# Side-chain swaps in a nanobody against the CPF_2399 MPN domain

The target was the MPN domain of the UPF0758 protein CPF_2399 from *Clostridium perfringens*, and the binder was a 123-residue nanobody. All structures and binding outcomes here were computed, and none was measured.

Target sequence: KISKPSDVAKLVLDELRMLRQEVLILINLDTKNKVISKKEIFKGGLNSSLVHPREIFREAVKDSAASIIICHNHPSGDPTPSRDDINITTRLKECGKMMGIELLDHLIIGDNRFISLKEKDIL

Starting design: EVQLVESGGGLVQPGGSLTLSCAASGFTFSSSVMAWYRQAPGKKRELVAYIRRDGETYYMDSVKGRFTISRDNAKNSVYLQMNSLRAEDTAVYYCAKLEYYDIGSYPPRREYWGQGTLVTVSS

Modelled complex:
Amino acid sequence: KISKPSDVAKLVLDELRMLRQEVLILINLDTKNKVISKKEIFKGGLNSSLVHPREIFREAVKDSAASIIICHNHPSGDPTPSRDDINITTRLKECGKMMGIELLDHLIIGDNRFISLKEKDIL
Amino acid sequence: EVQLVESGGGLVQPGGSLTLSCAASGFTFSSSVMAWYRQAPGKKRELVAYIRRDGETYYMDSVKGRFTISRDNAKNSVYLQMNSLRAEDTAVYYCAKLEYYDIGSYPPRREYWGQGTLVTVSS
């Protein structure tokens, strides 16, 4: 069960900390915030033209997700969000609202540190 | 104790300019990511700009080209130069230190905000 951002960070840390490139992971949640699935959606630098909502929401619908969280890493170790990170988050939030599958948070993982875009009022 | 004190707000006509200042104390300013947020009446607080310790900056799209964030590490101060102001820029502006969460030490450390300075753009 996911109740706070650190629950998500711990879930993905070992997978993401070994990577030398950016990876975006989708976490599908049920109505009780239990993890249904964890899926790697994209590998490579996040770019709003390369990360399409249809890829995210296809997987979310397939697993009957009630809500989603996305996570990605910064190989630099600095979890400060980029412009593309914020643009992608906004776009997915809008699509999620229309689809009835809420985007609860976007976490950016650095060197044993993370930022929650929801808790920083960016999402 | 961390303190952030904003100043420089006021009433200005559309097209005008203001410089906001934020005096910081109680932490290692030169190693911190500093940010400006704003909150318009009845709206969610939003990130306006941030500046990393190396001077790299981010701006939200609606202010890019009009606003400039800068820092003076010797004075422990961060500034927001606002030019070509529009009615939509009317808000309380908050200085903030952009905090990360340590994965092993959640819950989060205390977030620190200034008390805000009001900017009103009106003819």

Numbering runs sequentially along each chain, without an antibody scheme. Residues belong to the binder unless marked as the target's.

The starting design sat on the target through CDR3, CDR2 and part of its framework. In CDR3, Y101 and I103 formed backbone hydrogen bonds with target F114 and N112, while L98 and Y100 lay against a patch that included target P79, T80, R113 and I115. Y106 reached target S6, and E111 paired with target K120. In CDR2, Y50, R52 and Y58 covered the target stretch from D78 to I86. Framework residues Y37, R45 and L47 met target K120, D121 and I122.

## 1. R52Y

With R52Y in place, the binder was predicted to underperform the starting design. In CDR2, R52 had formed a salt bridge with target D78 and rested against target T80. Tyrosine replaced a flexible, charged side chain with a rigid ring that may have fitted poorly, but the mutant could not be placed reliably enough to tell. The swap was dropped.

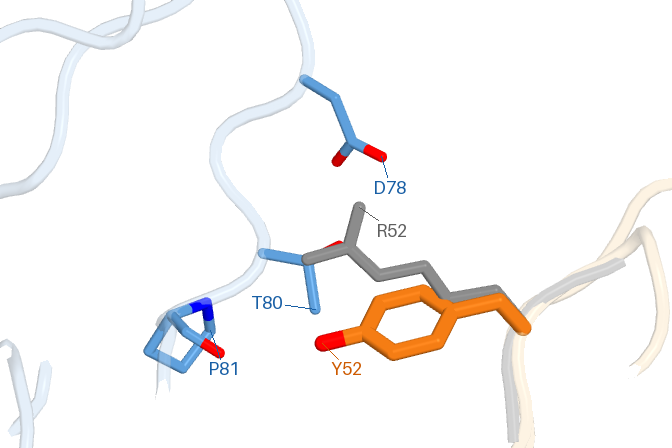
R52Y near target D78, T80 and P81, with the mutant overlaid on the earlier pose, the old side chain in gray, the new one in orange and target residues in blue. Only one of the repeated predictions is pictured each time, with dashes for its possible hydrogen bonds; some don't hold up in repeat predictions, and the text doesn't count them.

## 2. I103T

Introducing I103T gave looser predicted binding than the starting design. This CDR3 isoleucine had nestled among target A9, L13, N112, R113 and F114. Threonine is smaller and more polar, so it probably covered this partly hydrophobic surface less well, although the mutant's pose was uncertain. I103 stayed.

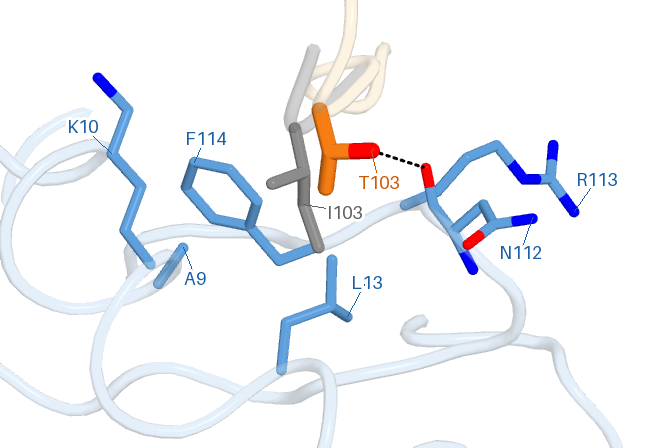
I103T among target A9, L13, N112, R113 and F114.

## 3. L98W

When L98W went into the binder, predicted affinity rose sharply. In CDR3, leucine had touched target I115 and K120. Tryptophan kept both and also reached target P81, suggesting that its broad ring filled space that leucine had left open.

Elsewhere, Y101 gained contact with target P5, and E111 packed against target K120. Hydrogen bonds from K44 to the target L123 backbone and from Y100 to target D78 disappeared, as did the contact of I103 with target F114. This mutant became the best design so far.

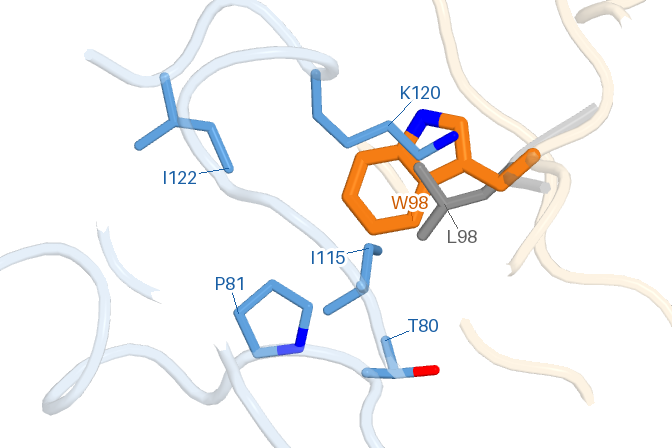
L98W beside target P81, I115 and K120.

## 4. Y101L

Introduced into the L98W design, Y101L impaired modelled binding. The CDR3 tyrosine had lain against target P5, F114 and E119 and hydrogen-bonded to that glutamate. Leucine retained only the packing and backbone hydrogen bond with target F114. It apparently lacked the reach and polar tip to serve the whole site, and was not kept.

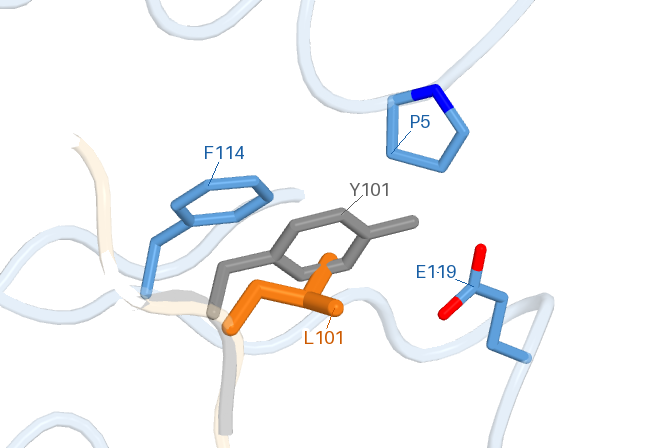
Y101L beside target P5, F114 and E119.

## 5. R52Y/E111Y

Set against the best design so far, the R52Y/E111Y mutant was predicted to bind more weakly. Y52 still touched target T80, but lost arginine's salt bridge to target D78 and its hydrogen bonds to the backbone of target T80 and P81. In CDR3, Y111 exchanged the salt bridge with target K120 for packing on target E119 and a hydrogen bond to its backbone. R52Y had already fared poorly alone, so the effect of E111Y could not be separated. Neither was retained.

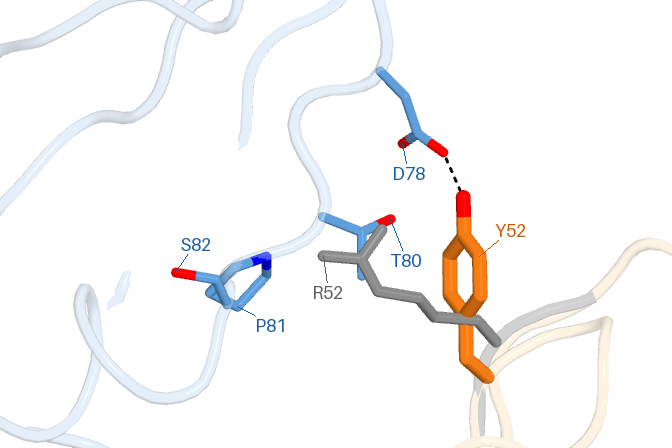
The R52Y swap beside target D78, T80, P81 and S82.

## 6. Y106F

With Y106F in place, the binder matched the best design so far in predicted binding. The CDR3 tyrosine had touched target S6, whereas phenylalanine also reached target L13 and F114. The hydroxyl seemed dispensable, yet the wider hydrophobic contact brought no evident benefit. Y106 stayed.

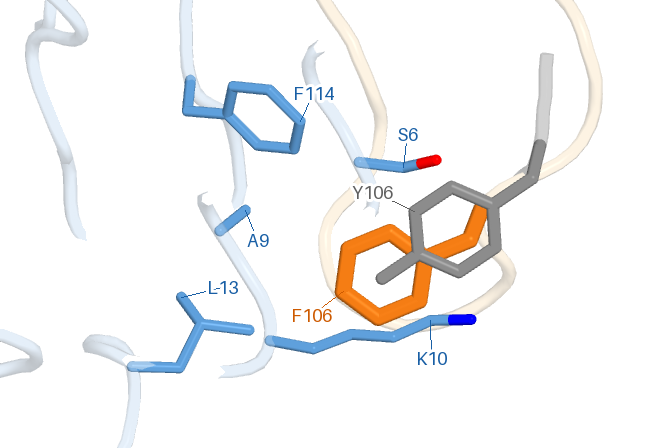
Y106F near target S6, L13 and F114.

## 7. Y100W

Introducing Y100W led to looser computed binding. In CDR3, Y100 had sat against target P79, R113 and I115 and hydrogen-bonded to target T80. Tryptophan kept the same packing partners without the hydrogen bond. Either that loss or an awkward fit of the larger ring could have been responsible, and the swap was discarded.

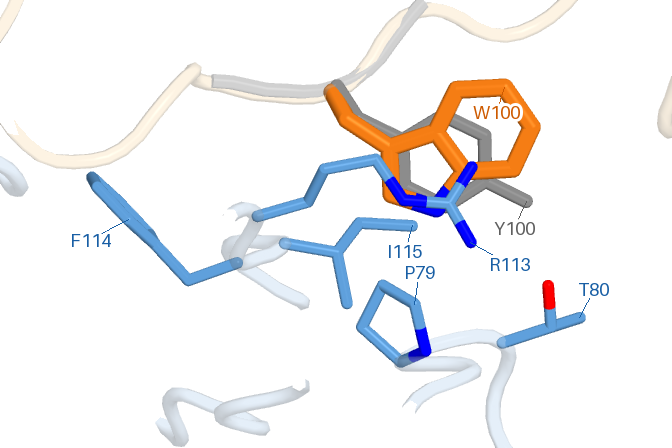
Y100W against target P79, T80, R113 and I115.

## 8. R53K

When R53K went into the binder, predicted affinity held. This CDR2 arginine had formed a salt bridge with target D78 while lying near the positive charge of target R113. Lysine made no persistent contact with the target. Losing an attraction and a repulsion together may have left the balance unchanged. R53 was retained.

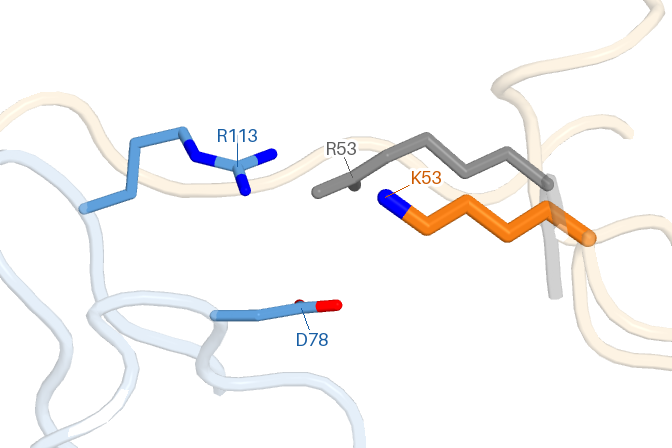
R53K near target D78 and R113.

## 9. Y100F

Introduced into the best design so far, Y100F had no appreciable effect on modelled binding. Phenylalanine could not hydrogen-bond to target T80, but packed against it as well as target P79, R113 and I115. Framework K64 also no longer sat near the like charge of target R83. Since the hydroxyl proved expendable, ring size or shape became the likelier explanation for the Y100W result. Y100 stayed.

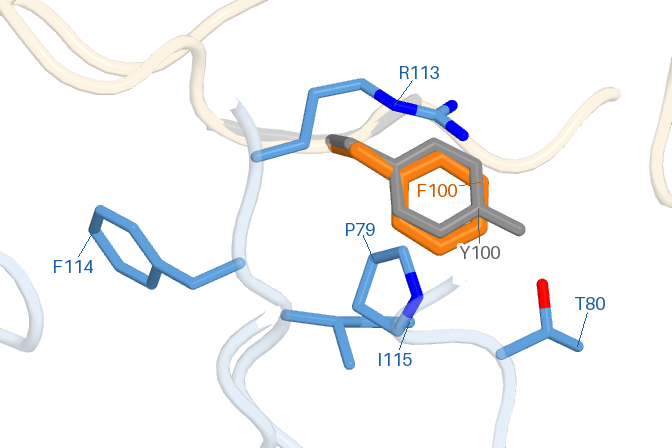
Y100F against target P79, T80, R113 and I115.

## 10. Y58I

Set against the best design so far, the Y58I mutant was predicted to bind more tightly. The CDR2 tyrosine had leaned on target S82 and R83, while isoleucine touched only target R83. A compact aliphatic side chain may have suited the hydrocarbon stem of that arginine, but the contacts alone did not explain the gain. L98W/Y58I became the best design so far.

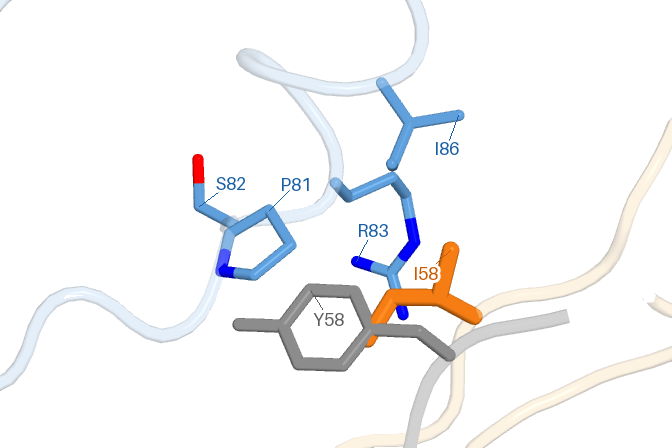
Y58I beside target S82, R83 and I86.

## 11. Y50E/Y106R

With Y50E/Y106R in place, the binder was predicted to fall far short of the best design so far. In CDR2, Y50 had hydrogen-bonded to the backbone of target P81 and covered target P81 and I86. Y106 had rested on target K4 and S6.

The mutant gave no trustworthy pose, so any explanation was tentative. Glutamate would have brought charge to a nonpolar patch, and arginine might have been repelled by target K4. Either swap could have done the damage, and both were dropped.

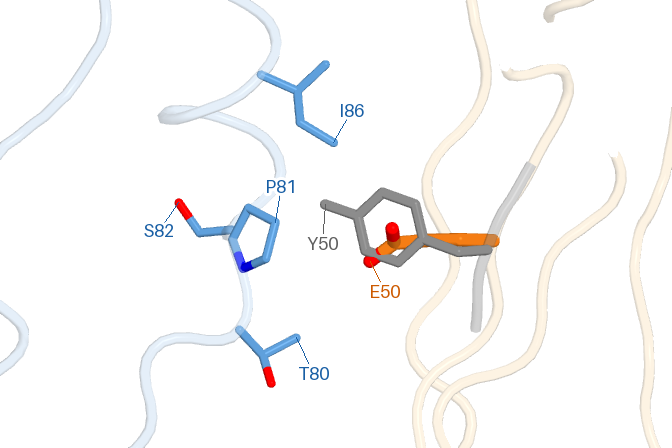
The Y50E swap near target T80, P81 and I86.

## 12. R52T/P107A

Introducing R52T/P107A gave tighter predicted binding. R52 had packed on target T80 and hydrogen-bonded to the backbone of target T80 and P81, whereas threonine only grazed target T80. Neither proline nor alanine at CDR3 position 107 made lasting contact, but neighbouring Y106 gained packing against target A9, K10 and F114.

Removing proline may have let the loop settle against the target helix, and a small residue at 52 may have fitted where tyrosine had not. Neither swap was tested alone, so the credit belonged to the pair. Both joined L98W and Y58I in the best design so far.

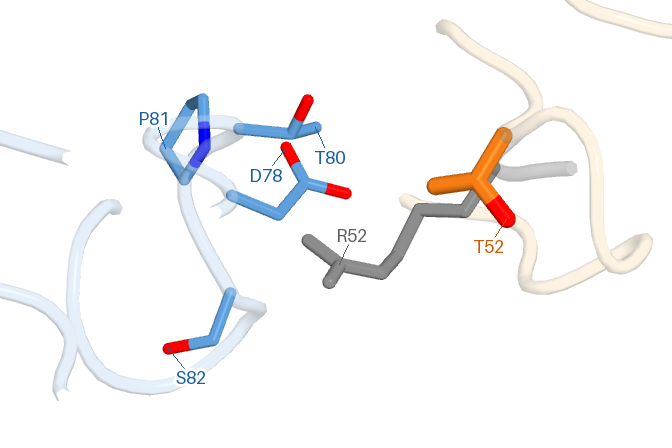
The R52T swap near target D78, T80 and P81.

## 13. W98K

When W98K went into the binder, predicted affinity fell steeply. Tryptophan had spanned target P81, I115 and K120. The mutant was modelled in a different pose, with lysine merely brushing target S64, A65 and G100. A narrow, positive side chain was probably a poor match for a hydrophobic patch beside target K120. Together with the leucine comparison, this pointed to W98 as an anchor, and it was kept.

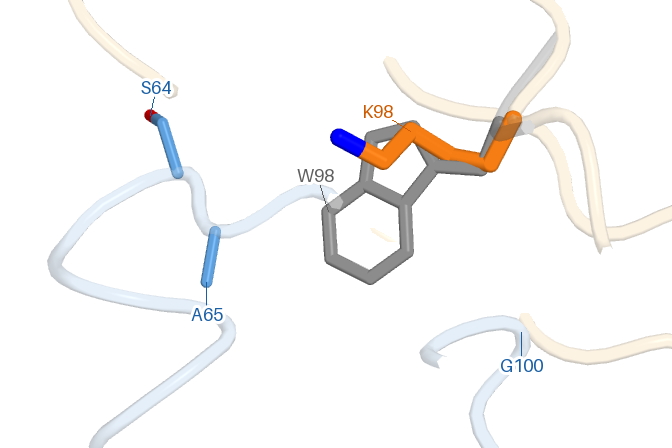
W98K near target S64, A65 and G100, with the earlier binder overlaid on the new pose.

## 14. Y100T/E111M

Introduced together, Y100T/E111M impaired computed binding. Threonine still touched target R113 and I115 but lost target P79 and the hydrogen bond to target T80. Methionine gave up the salt bridge to target K120 and only skimmed target E119 and K120. Elsewhere, E56 lost its salt bridge with target R83, and W98 lost contact with target I115. The missing ring, the missing charge or both could have mattered. The pair was discarded.

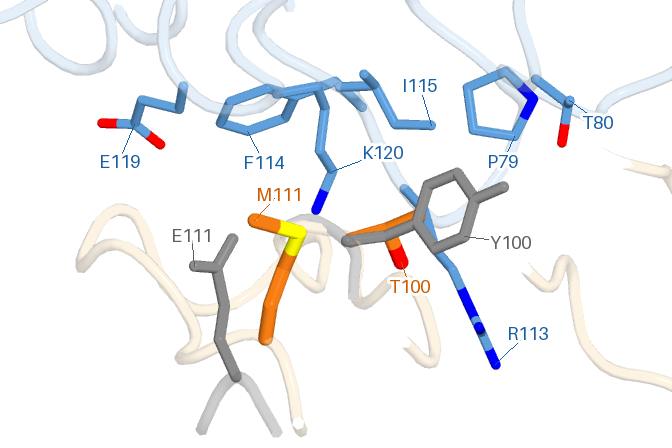
Y100T/E111M with target P79, T80, R113, I115, E119 and K120.

## 15. Y106Q

Side by side, the Y106Q mutant and the best design so far were predicted to bind about equally. Tyrosine had covered target S6, A9, K10, L13 and F114, while glutamine touched only target K4. Meanwhile, V33 gained contact with target T80. The contacts did not readily explain why so much packing could go without cost, and the result cautioned against crediting Y106 for the R52T/P107A gain. Y106 stayed.

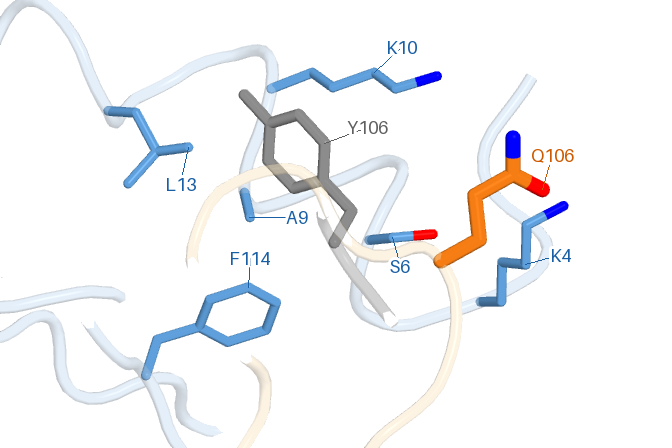
Y106Q near target K4, S6, A9, K10, L13 and F114.

## 16. Y100M/I103E

With Y100M/I103E in place, the binder was predicted to underperform the best design so far. Methionine lay against target P79 and T80, losing the hydrogen bond and the contacts with target R113 and I115. E103 kept the packing and backbone hydrogen bond with target N112 and formed a salt bridge with target R17, but left target L13 and R113. Y106 also lost target L13, while V33 gained target T80. The new charge pair apparently could not offset the lost packing, though each swap's share was unresolved. Neither was kept.

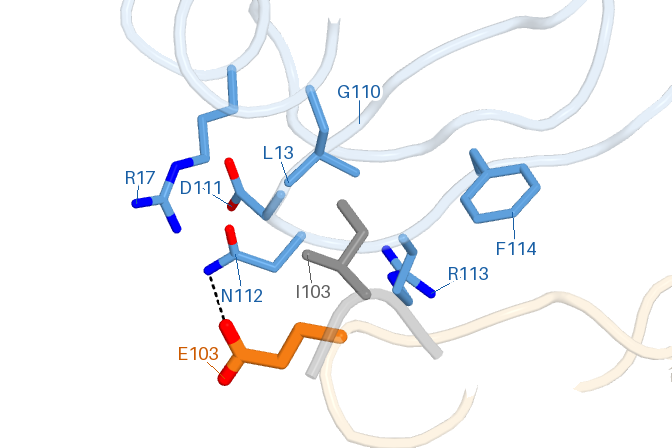
The I103E swap among target L13, R17, N112 and R113.

## The final design and what the target wants

The best design overall carried R52T/Y58I/L98W/P107A. It was predicted to bind far better than the start, and its interface was modelled with confidence.

Final design: EVQLVESGGGLVQPGGSLTLSCAASGFTFSSSVMAWYRQAPGKKRELVAYITRDGETIYMDSVKGRFTISRDNAKNSVYLQMNSLRAEDTAVYYCAKWEYYDIGSYAPRREYWGQGTLVTVSS

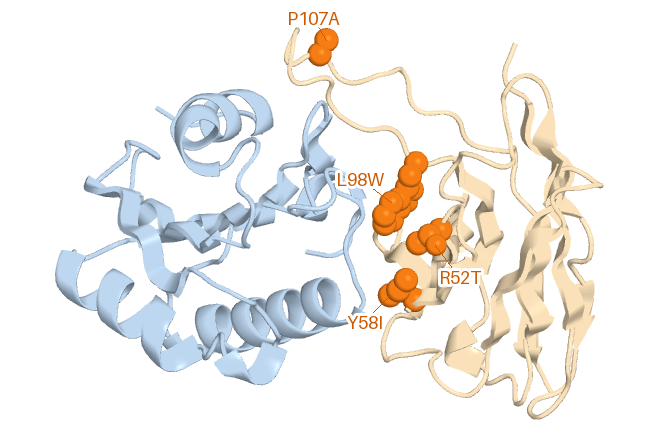
The whole final complex, with the target in pale blue, the binder in pale orange and the side chains changed by R52T/Y58I/L98W/P107A as orange spheres.

The predictions most strongly favored a large aromatic side chain at binder position 98, across target P81, I115 and K120. Tryptophan did much better there than leucine or lysine. Nearby, they favored tyrosine or phenylalanine over tryptophan at 100, tyrosine over leucine at 101, and hydrophobic isoleucine over threonine at 103, with the backbones of 101 and 103 bonded to target F114 and N112.

In CDR2, they favored isoleucine over tyrosine at 58, and threonine at 52 when accompanied by alanine at CDR3 position 107. Tyrosine at 52 was disfavored. Keeping Y50 on target P81 and I86, and E111 paired with target K120, looked prudent, although both were changed only in double mutants. The same caveat applied to avoiding nonaromatic residues at 100 and glutamate at 103.

Position 106 tolerated phenylalanine or glutamine, and position 53 tolerated lysine. The framework contacts of Y37, R45 and L47 with target K120, D121 and I122 were present in the final design but went untested. Overall, the predictions favored well-fitted aromatic and aliphatic side chains at the core CDR3 contacts, and disfavored trading that packing for charge.